Our target was the IraD/Gp25-like domain-containing protein.

Target sequence: MNGVNNRTGKRLSGVAHLRQSVSDILTTPIGSRVLVRDYGSDLFSLVDNPRDDLTRLQIIAASATALARWETRLKVRRVLVSFPEGESGCVLDIEGINKETNLPVRTGDITIYGKQL

Starting nanobody sequence: QVQLQESGGGLVQPGGSLRLSCAASGFTFSNYGMSWVRQAPGEGREWVSVISSSGSRTYYVDSVKGRFTIARDNVKNTLYLLMDSLKSDDTAVYYCAKFEKLSGGYYAIYWGQGTQVTVSS

Co-folded model of the target and the binder:
């Protein structure tokens, strides 16, 4: 199934659509979509916690759970959690297998913003 | 070789209790954070709870807070999930999971065999 490439007007490939879906799921707070209230992730409740090993594990678990629920084409293998110095929130890098092609997929620079005033 | 073997599942009525166990071998259990994950029929996997390597820090998803307790025995290399006030929505296969920290800040996830919990209503 094809999407549309923003730069060329051509349809997006299955891989590009998968990467876009991963980012959308992780960056959408649960409850923020009126028509699908459970869509998204619970990451925003976690990223303001102390930046310790438990918080990293919670973020990894929340990421894998959200993707397993909403992006069934992806098998998550590895998750990178980065805490940018001087900024709230975190940046995620997701590695997995595209179940439709059996090829590896990586999508990175997924930013989860912490609370701002 | 990492081995995680869950047990203690079964059929229980709503409001009932179960204690799940996960026997770990093939790695130094006390060095790693662990978690419980569940998968309902036809659903993706849902993280339930996380425990730090020492057992001093825990986390629960909101749907199980106050009902489930994660614990570990680092002498017996065993992870536990004490489940109280069970609801039909808790029906799932429950998996033990190990987080392995890799270079570059990545974590790999290792899964157990799973144990079935069925809450009939």
């Amino acid at each position: 199934m094809n999407g549309v490439n923003n730069r060329t007007g051509k349809r997006l490939s299955g891989v590009a659509h998968l990467r876009q879906s991963v980012s959308d799921i992780l960056t959408t707070p649960i409850g923020s979509r009126v028509l699908v209230r459970d869509y998204g992730s619970d990451l925003f409740s976690l990223v303001d916690n102390p930046r310790d090993d438990l918080t990293r594990l919670q973020i990894i678990a929340a990421s894998a759970t959200a993707l397993a629920r909403w992006e069934t084409r992806l098998k998550v293998r590895r998750v990178l959690v980065s805490f940018p110095e001087g900024e709230s929130g975190c940046v995620l890098d997701i590695e997995g297998i595209n179940k439709e092609t059996n090829l590896p997929v990586r999508t990175g620079d997924i930013t989860i913003y912490g609370k701002q005033l | 070789q990492v081995q995680l073997q869950e047990s203690g599942g079964g059929l229980v009525q709503p409001g009932g209790s179960l204690r799940l166990s996960c026997a770990a071998s093939g790695f130094t259990f006390s060095n790693y954070g662990m978690s419980w994950v569940r998968q309902a029929p036809g659903e993706g996997r849902e993280w339930v709870s996380v425990i730090s390597s020492s057992g001093s820090r825990t986390y629960y998803v909101d749907s199980v807070k106050g009902r489930f307790t994660i614990a570990r025995d680092n002498v017996k290399n065993t992870l536990y999930l004490l489940m109280d006030s069970l609801k039909s929505d808790d029906t799932a296969v429950y998996y033990c999971a190990k987080f392995e920290k890799l270079s570059g800040g990545y974590y790999a996830i290792y899964w157990g065999q799973g144990t079935q919990v069925t809450v009939s209503s």

Every structure and every effect described here was predicted by computer rather than measured.

## Design 1: V50Y and Y107R

We began with two substitutions in the binder's recognition loops, V50Y in CDR2 and Y107R in CDR3, and predicted affinity decreased. One added an aromatic ring, and the other traded a ring for a positive charge. Neither this design nor the start could be placed reliably on the target, so contacts offered no explanation. The start remained the incumbent, our best design so far.

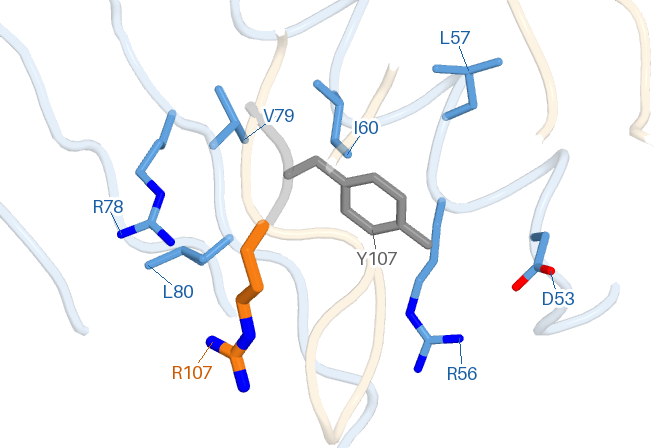
Y107R is shown with target R56, I60 and V79, with the old side chain in gray, the new one in orange and target residues in blue. Dashes in these pictures mark polar contacts in a single prediction; the description keeps to bonds found in a majority of the models.

## Design 2: Y106K and Y107I

Next came Y106K and Y107I, whose predicted effect was negative. Two neighboring CDR3 tyrosines gave way to a flexible cation and a branched hydrocarbon. The binding geometry was again uncertain, so we could not tell what the missing rings might have touched. Neither substitution was kept.

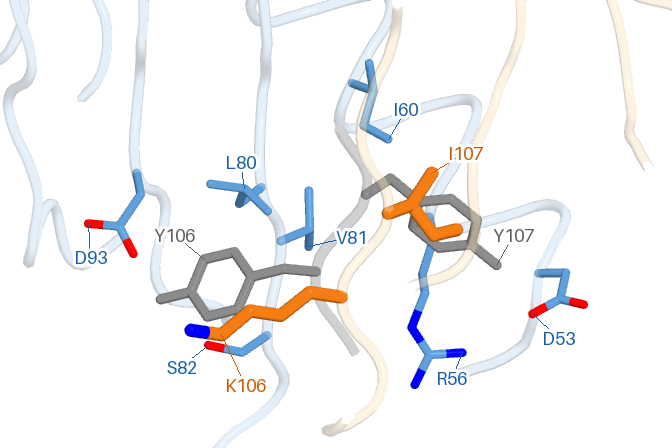
Y106K and Y107I appear with target R56, I60, L80 and D93, the old binder overlaid on the new pose.

## Design 3: S52T and A108D

With S52T in CDR2 and A108D in CDR3, predicted affinity increased greatly. The previously uncertain complex now took on a well-defined arrangement. Binder T52 rested against target L54, and binder D108 formed a salt bridge with target R78.

Both made chemical sense: threonine offers a leucine one more methyl group than serine does, and aspartate complements an arginine as alanine cannot. Because they arrived together, we could not divide the credit. Both were carried forward in the new incumbent.

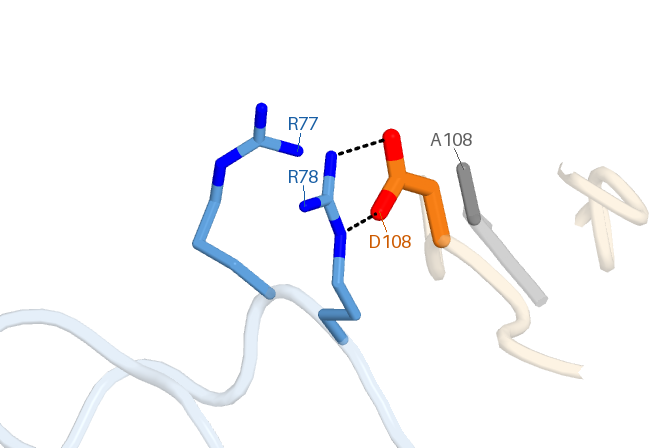
A108D is shown beside target R77 and R78.

## Design 4: L102G and Y107F

On that new background, L102G and Y107F in CDR3 decreased predicted affinity. Binder L102 had leaned on target R78, whereas glycine made no lasting contact. Binder F107 preserved the tyrosine's packing against target R56 and I60 and its backbone hydrogen bond to V79. Binder Y106 even gained hydrogen bonds to target D93 and E95. The missing leucine, a looser loop or the lost hydroxyl may have outweighed those gains.

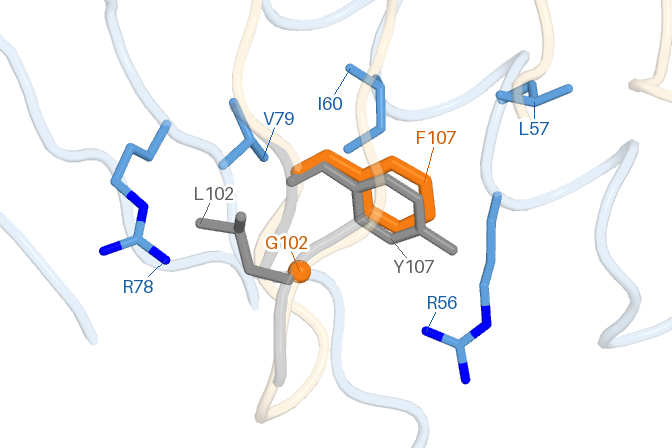
Y107F and L102G are shown among target R56, I60, R78 and V79.

## Design 5: R57K and Y107F

Pairing R57K in CDR2 with Y107F had a strongly negative predicted effect. Yet both new residues kept the old contacts, including, at binder position 57, a salt bridge to target D52 and packing against L54.

The differences lay elsewhere. In the binder's framework, R45 lost contact with target T65, and W47 lost its hydrogen bond to target D42. Binder K101 also came close to the similarly charged target R56. These conservative substitutions may have disturbed the wider fit.

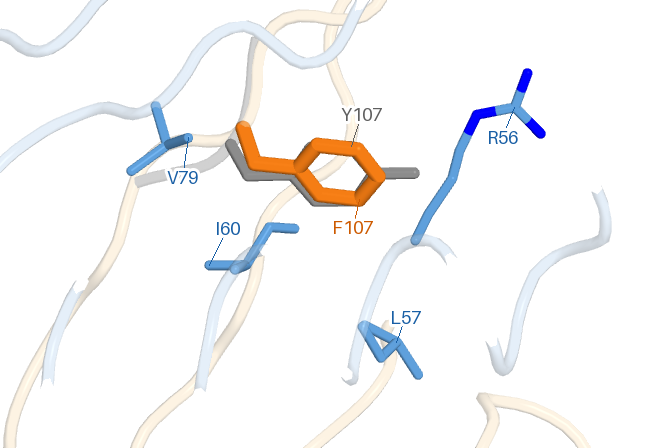
Y107F appears with target R56, L57, I60 and V79.

## Design 6: R57K and Y107I

When R57K came with Y107I instead, predicted affinity decreased sharply. The incumbent had engaged target D52 and L54 through R57, and target R56, I60 and V79 through Y107, but this design had no dependable placement. Since lysine had allowed a defined complex alongside phenylalanine, losing the ring at binder position 107 was a plausible reason for that uncertainty.

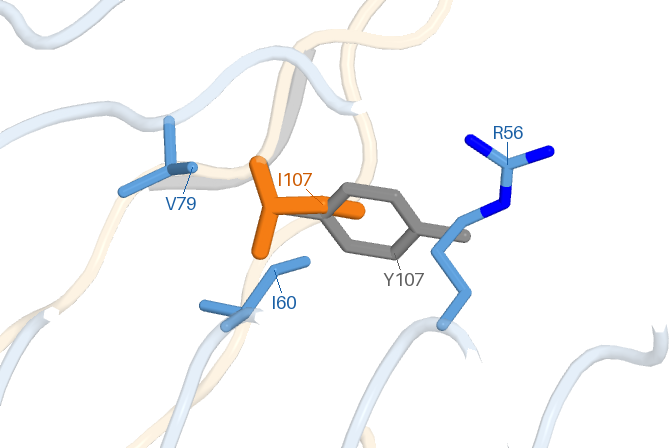
Y107I is shown with target R56, I60 and V79.

## Design 7: R57H and Y107F

R57H with Y107F produced a large decrease in predicted affinity. Histidine, shorter than arginine and usually neutral, still lay against target L54 but made no salt bridge to D52. Binder F107 retained the tyrosine's contacts, while binder W47 lost its hydrogen bond to target D42. The two missing polar interactions probably contributed.

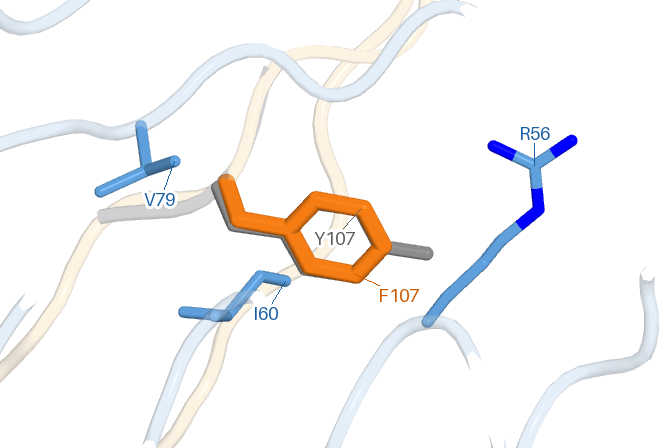
Target R56, I60 and V79 are drawn around Y107F.

## Design 8: S35D and R57S

For S35D in CDR1 together with R57S, the predicted effect was negative. Binder position 35 only grazed target A61, before and after. Serine at binder position 57 kept contact with target L54 but gave up the salt bridge to D52, and binder W47 again lost its bond to target D42. That suggested a role for the charge pair, although the new aspartate could have carried its own cost.

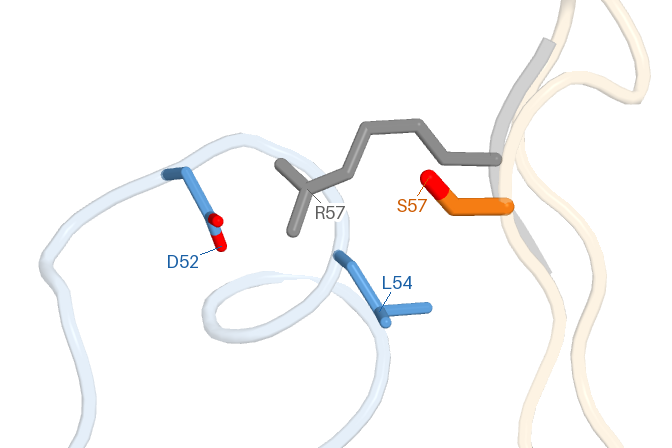
R57S is shown beside target D52 and L54.

## Design 9: G33P and V50Q

This design combined G33P in CDR1 with V50Q, and predicted affinity decreased steeply. Proline lost the glycine's faint contact with target L57. Glutamine still met that leucine, but brought a polar amide where valine had offered only hydrocarbon, probably a poorer match.

Although binder Y107 gained contact with target L57, binder T52 came away from target L54, and binder W47 lost target D42 and A62. The proline's rigid backbone could also have caused that disturbance.

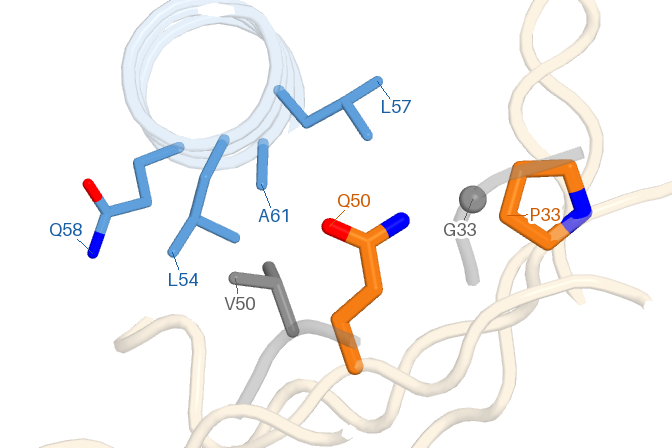
V50Q and G33P appear with target L54, L57, Q58 and A61.

## Design 10: L102E and Y107V

Back in CDR3, L102E and Y107V had a large negative predicted effect. You might have expected glutamate to pair with target R78, but it merely brushed the residue that leucine had packed against. Valine held on to target I60 and the backbone bond to V79, yet no longer reached R56.

Binder Y106 and D108 gained contacts with target D93 and R78, respectively, while the framework lost its packing on target T65 and A68. The reduced packing may have mattered more than the additions.

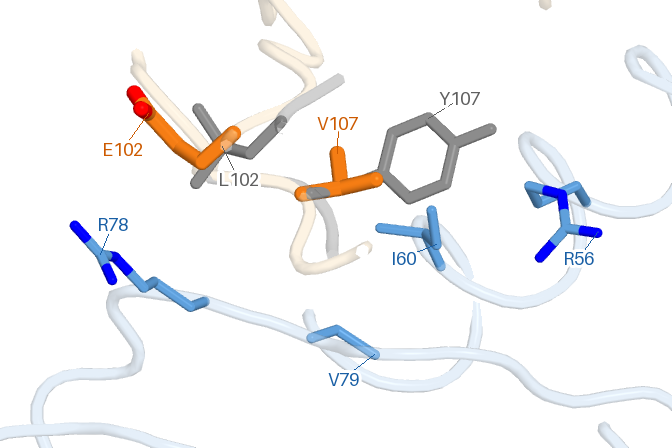
Y107V and L102E are shown with target R56, I60, R78 and V79.

## Design 11: V50Q and D108W

V50Q and D108W together greatly decreased predicted affinity. In the incumbent, V50 had covered target L57 and D108 had paired with target R78. Here the binder's position became too uncertain for us to read new contacts. Tryptophan cannot supply the aspartate's charge, which offered one likely reason, though the polar glutamine may have shared the blame.

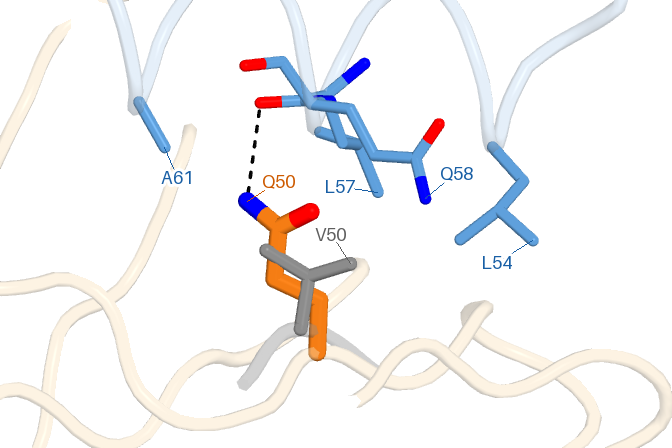
V50Q is drawn near target L54, L57, Q58 and A61.

## Design 12: F99Y and Y107W

F99Y and Y107W enlarged two CDR3 aromatics, and the predicted effect was negative. Binder position 99 still sat against target L57, I60 and A61, and position 107 kept its packing on target R56 and I60 and its backbone bond to V79. The contacts therefore did not explain the decrease. Perhaps this largely nonpolar patch accommodated an added hydroxyl or a wider ring poorly.

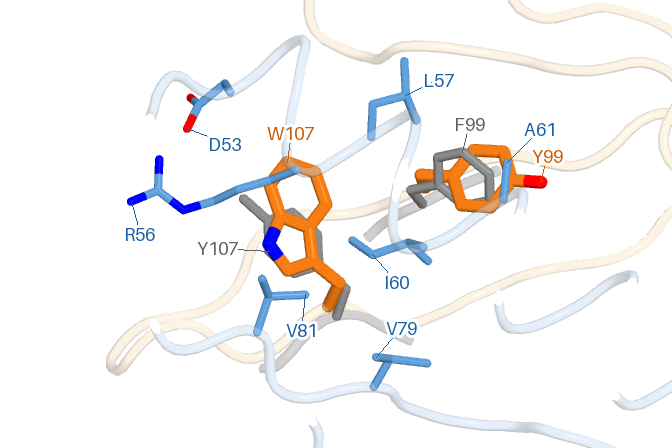
Y107W and F99Y appear among target R56, L57, I60, A61 and V79.

## Design 13: Y106K and Y107F

With Y106K and Y107F, predicted affinity decreased substantially. Binder F107 once more preserved the existing contacts. Binder K106 lay along target R78 and L80 as the tyrosine had, but it placed a positive charge beside that arginine. Repulsion was a reasonable inference, although the phenylalanine's share could not be separated.

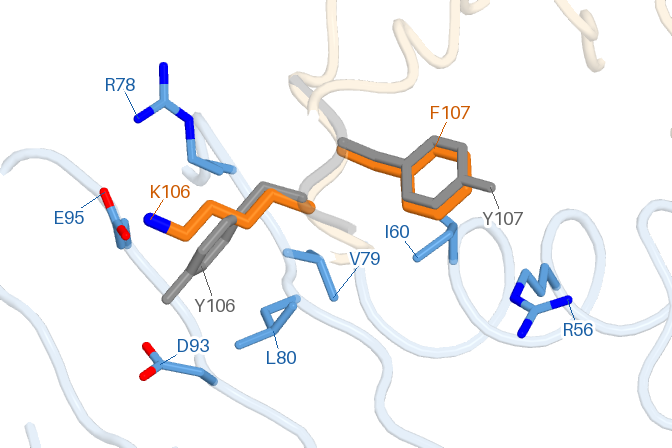
Y107F and Y106K are shown with target R56, I60, R78 and L80.

## Design 14: T58F and I109Q

The predicted effect of T58F in CDR2 and I109Q in CDR3 was strongly negative. Binder position 58 only skimmed target L54 with either side chain. Binder I109, however, had packed against target I60 and made a backbone hydrogen bond to R77, whereas glutamine lost the bond and scarcely reached I60.

The whole binder shifted, its framework gaining target A64 but losing T65 and A68. A nonpolar side chain at position 109 may help hold the backbone in register.

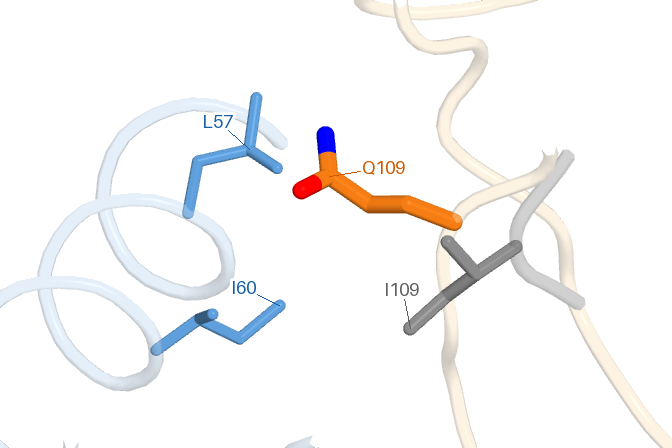
I109Q appears with target L57 and I60, the old binder superimposed on the new pose.

## Design 15: Y106K and D108S

Combining Y106K with D108S brought a steep decrease in predicted affinity. Both original residues had engaged target R78, one through packing and the other through a salt bridge. No reliable arrangement emerged for the new design. Removing a negative charge and adding a positive one plausibly made this stretch of CDR3 a poor partner for the arginine.

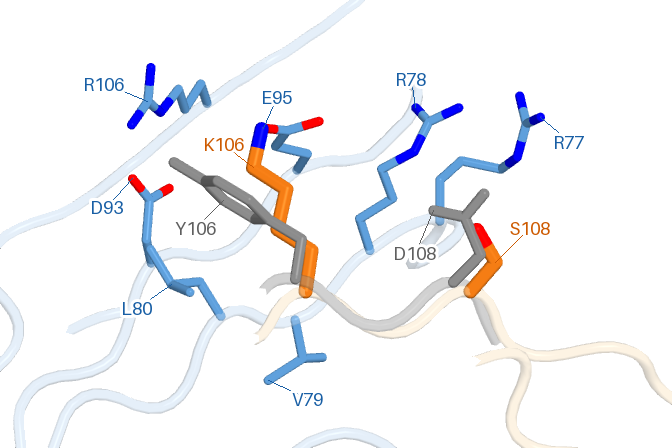
Y106K and D108S are drawn with target R77, R78, L80, D93 and E95.

## Design 16: Y32V and G104S

Y32V in CDR1 and G104S in CDR3 had a strongly positive predicted effect. Their own contacts did not explain it: binder position 32 had no consistent target partner, and position 104 only grazed target L80, before and after.

Nearby, binder Y106 gained packing against target V79 and D93 and a hydrogen bond to E95, while binder R45 lost target A68. Serine may have restrained CDR3, or the smaller valine may have given the loops room to settle. Both substitutions were carried forward, and this design became the incumbent.

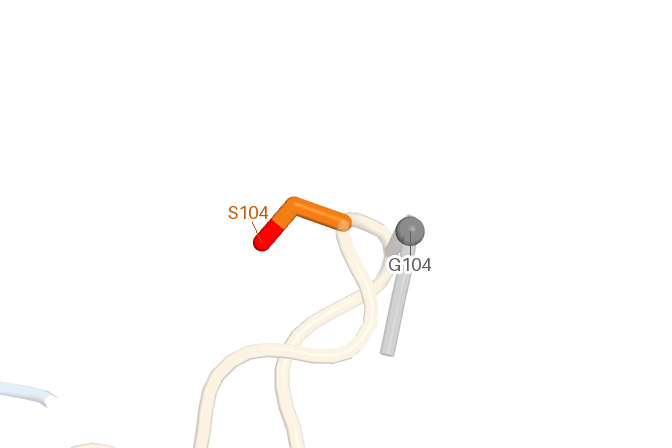
G104S is shown with no target residue near enough to be drawn.

## Design 17: Y59Q and F99L

Against that incumbent, Y59Q in CDR2 and F99L in CDR3 left predicted affinity essentially unchanged. Glutamine maintained the tyrosine's packing on target L54 and Q58. Leucine kept target L57 but lost I60 and A61, and binder W47 lost target L46. Those contacts were apparently dispensable here, or the two substitutions offset each other. The incumbent stayed.

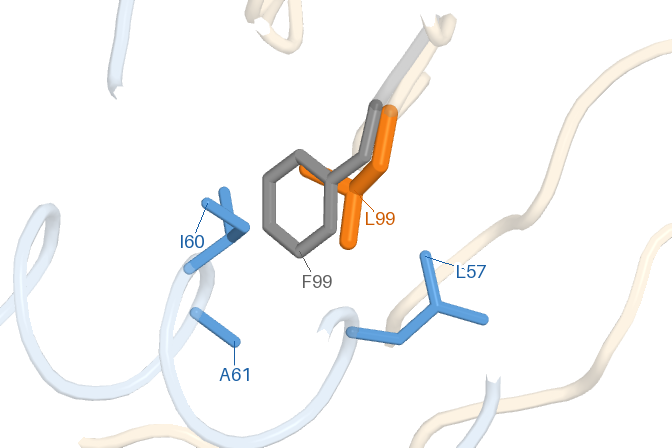
F99L is shown beside target L57, I60 and A61.

## Design 18: F99Y and G105L

After F99Y and G105L, both in CDR3, predicted affinity decreased greatly. Binder Y99 retained the phenylalanine's contacts. Where binder G105 had only brushed target V79 and L80, leucine packed against L80, V81 and S82 and made a backbone hydrogen bond to V81.

Meanwhile, binder Y106 lost its packing on target D93 and its hydrogen bond to target R106, and binder Y107 lost target L57. Leucine may have drawn the loop away from better interactions, though the added hydroxyl at position 99 could also have been costly. Neither substitution was kept.

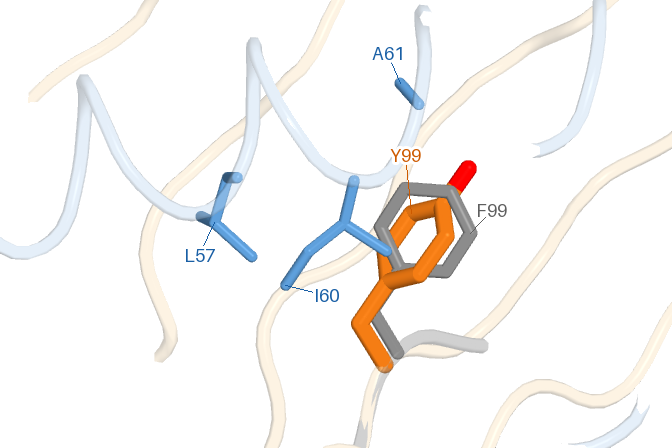
F99Y appears with target L57, I60 and A61.

## What the predictions favored

The best design overall was design 16, which carried Y32V, S52T, G104S and A108D. It had a confidently modelled interface and far higher predicted affinity than the start.

Final sequence: QVQLQESGGGLVQPGGSLRLSCAASGFTFSNVGMSWVRQAPGEGREWVSVITSSGSRTYYVDSVKGRFTIARDNVKNTLYLLMDSLKSDDTAVYYCAKFEKLSSGYYDIYWGQGTQVTVSS

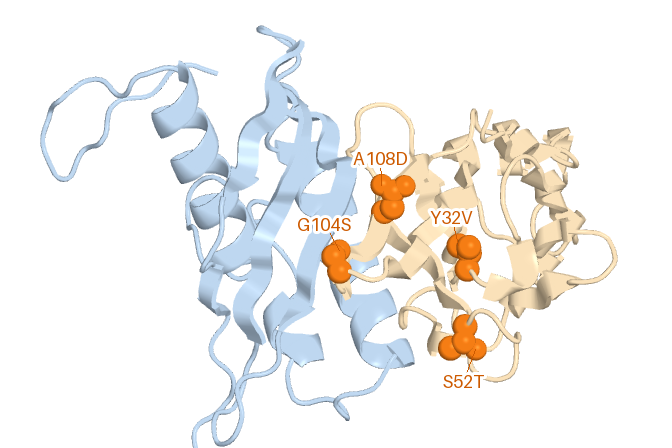
The whole final complex is shown with the target in pale blue, the binder in pale orange and the side chains that differ from the start as orange spheres.

So what did this target want? Substitutions always came in pairs, so preferences at single positions remained inferences. The predictions favored a CDR3 that spanned the target's helix and strands: tyrosine at 106 against target R78, L80 and E95, tyrosine at 107 against R56 and I60, aspartate at 108 opposite R78, and nonpolar isoleucine at 109 on I60. Backbone hydrogen bonds tied binder positions 107 and 109 to target V79 and R77.

Around that core, they favored arginine at binder position 57 for target D52, and nonpolar surface from binder V50, T52 and F99 over target L54 and L57, with leucine tolerated at 99 alongside Y59Q. In the framework, V37, R45, W47 and W111 covered more of the target's helical surface, and E43 paired with target R69. Binder V32 and S104 were favored together despite little direct contact.

The predictions disfavored designs that put positive charge beside target R78, removed the salt bridge at binder position 57 or 108, placed glutamine at 50 or 109, or replaced L102 or Y107. They also disfavored designs with added bulk at binder position 99 or 105, even when it brought new contacts.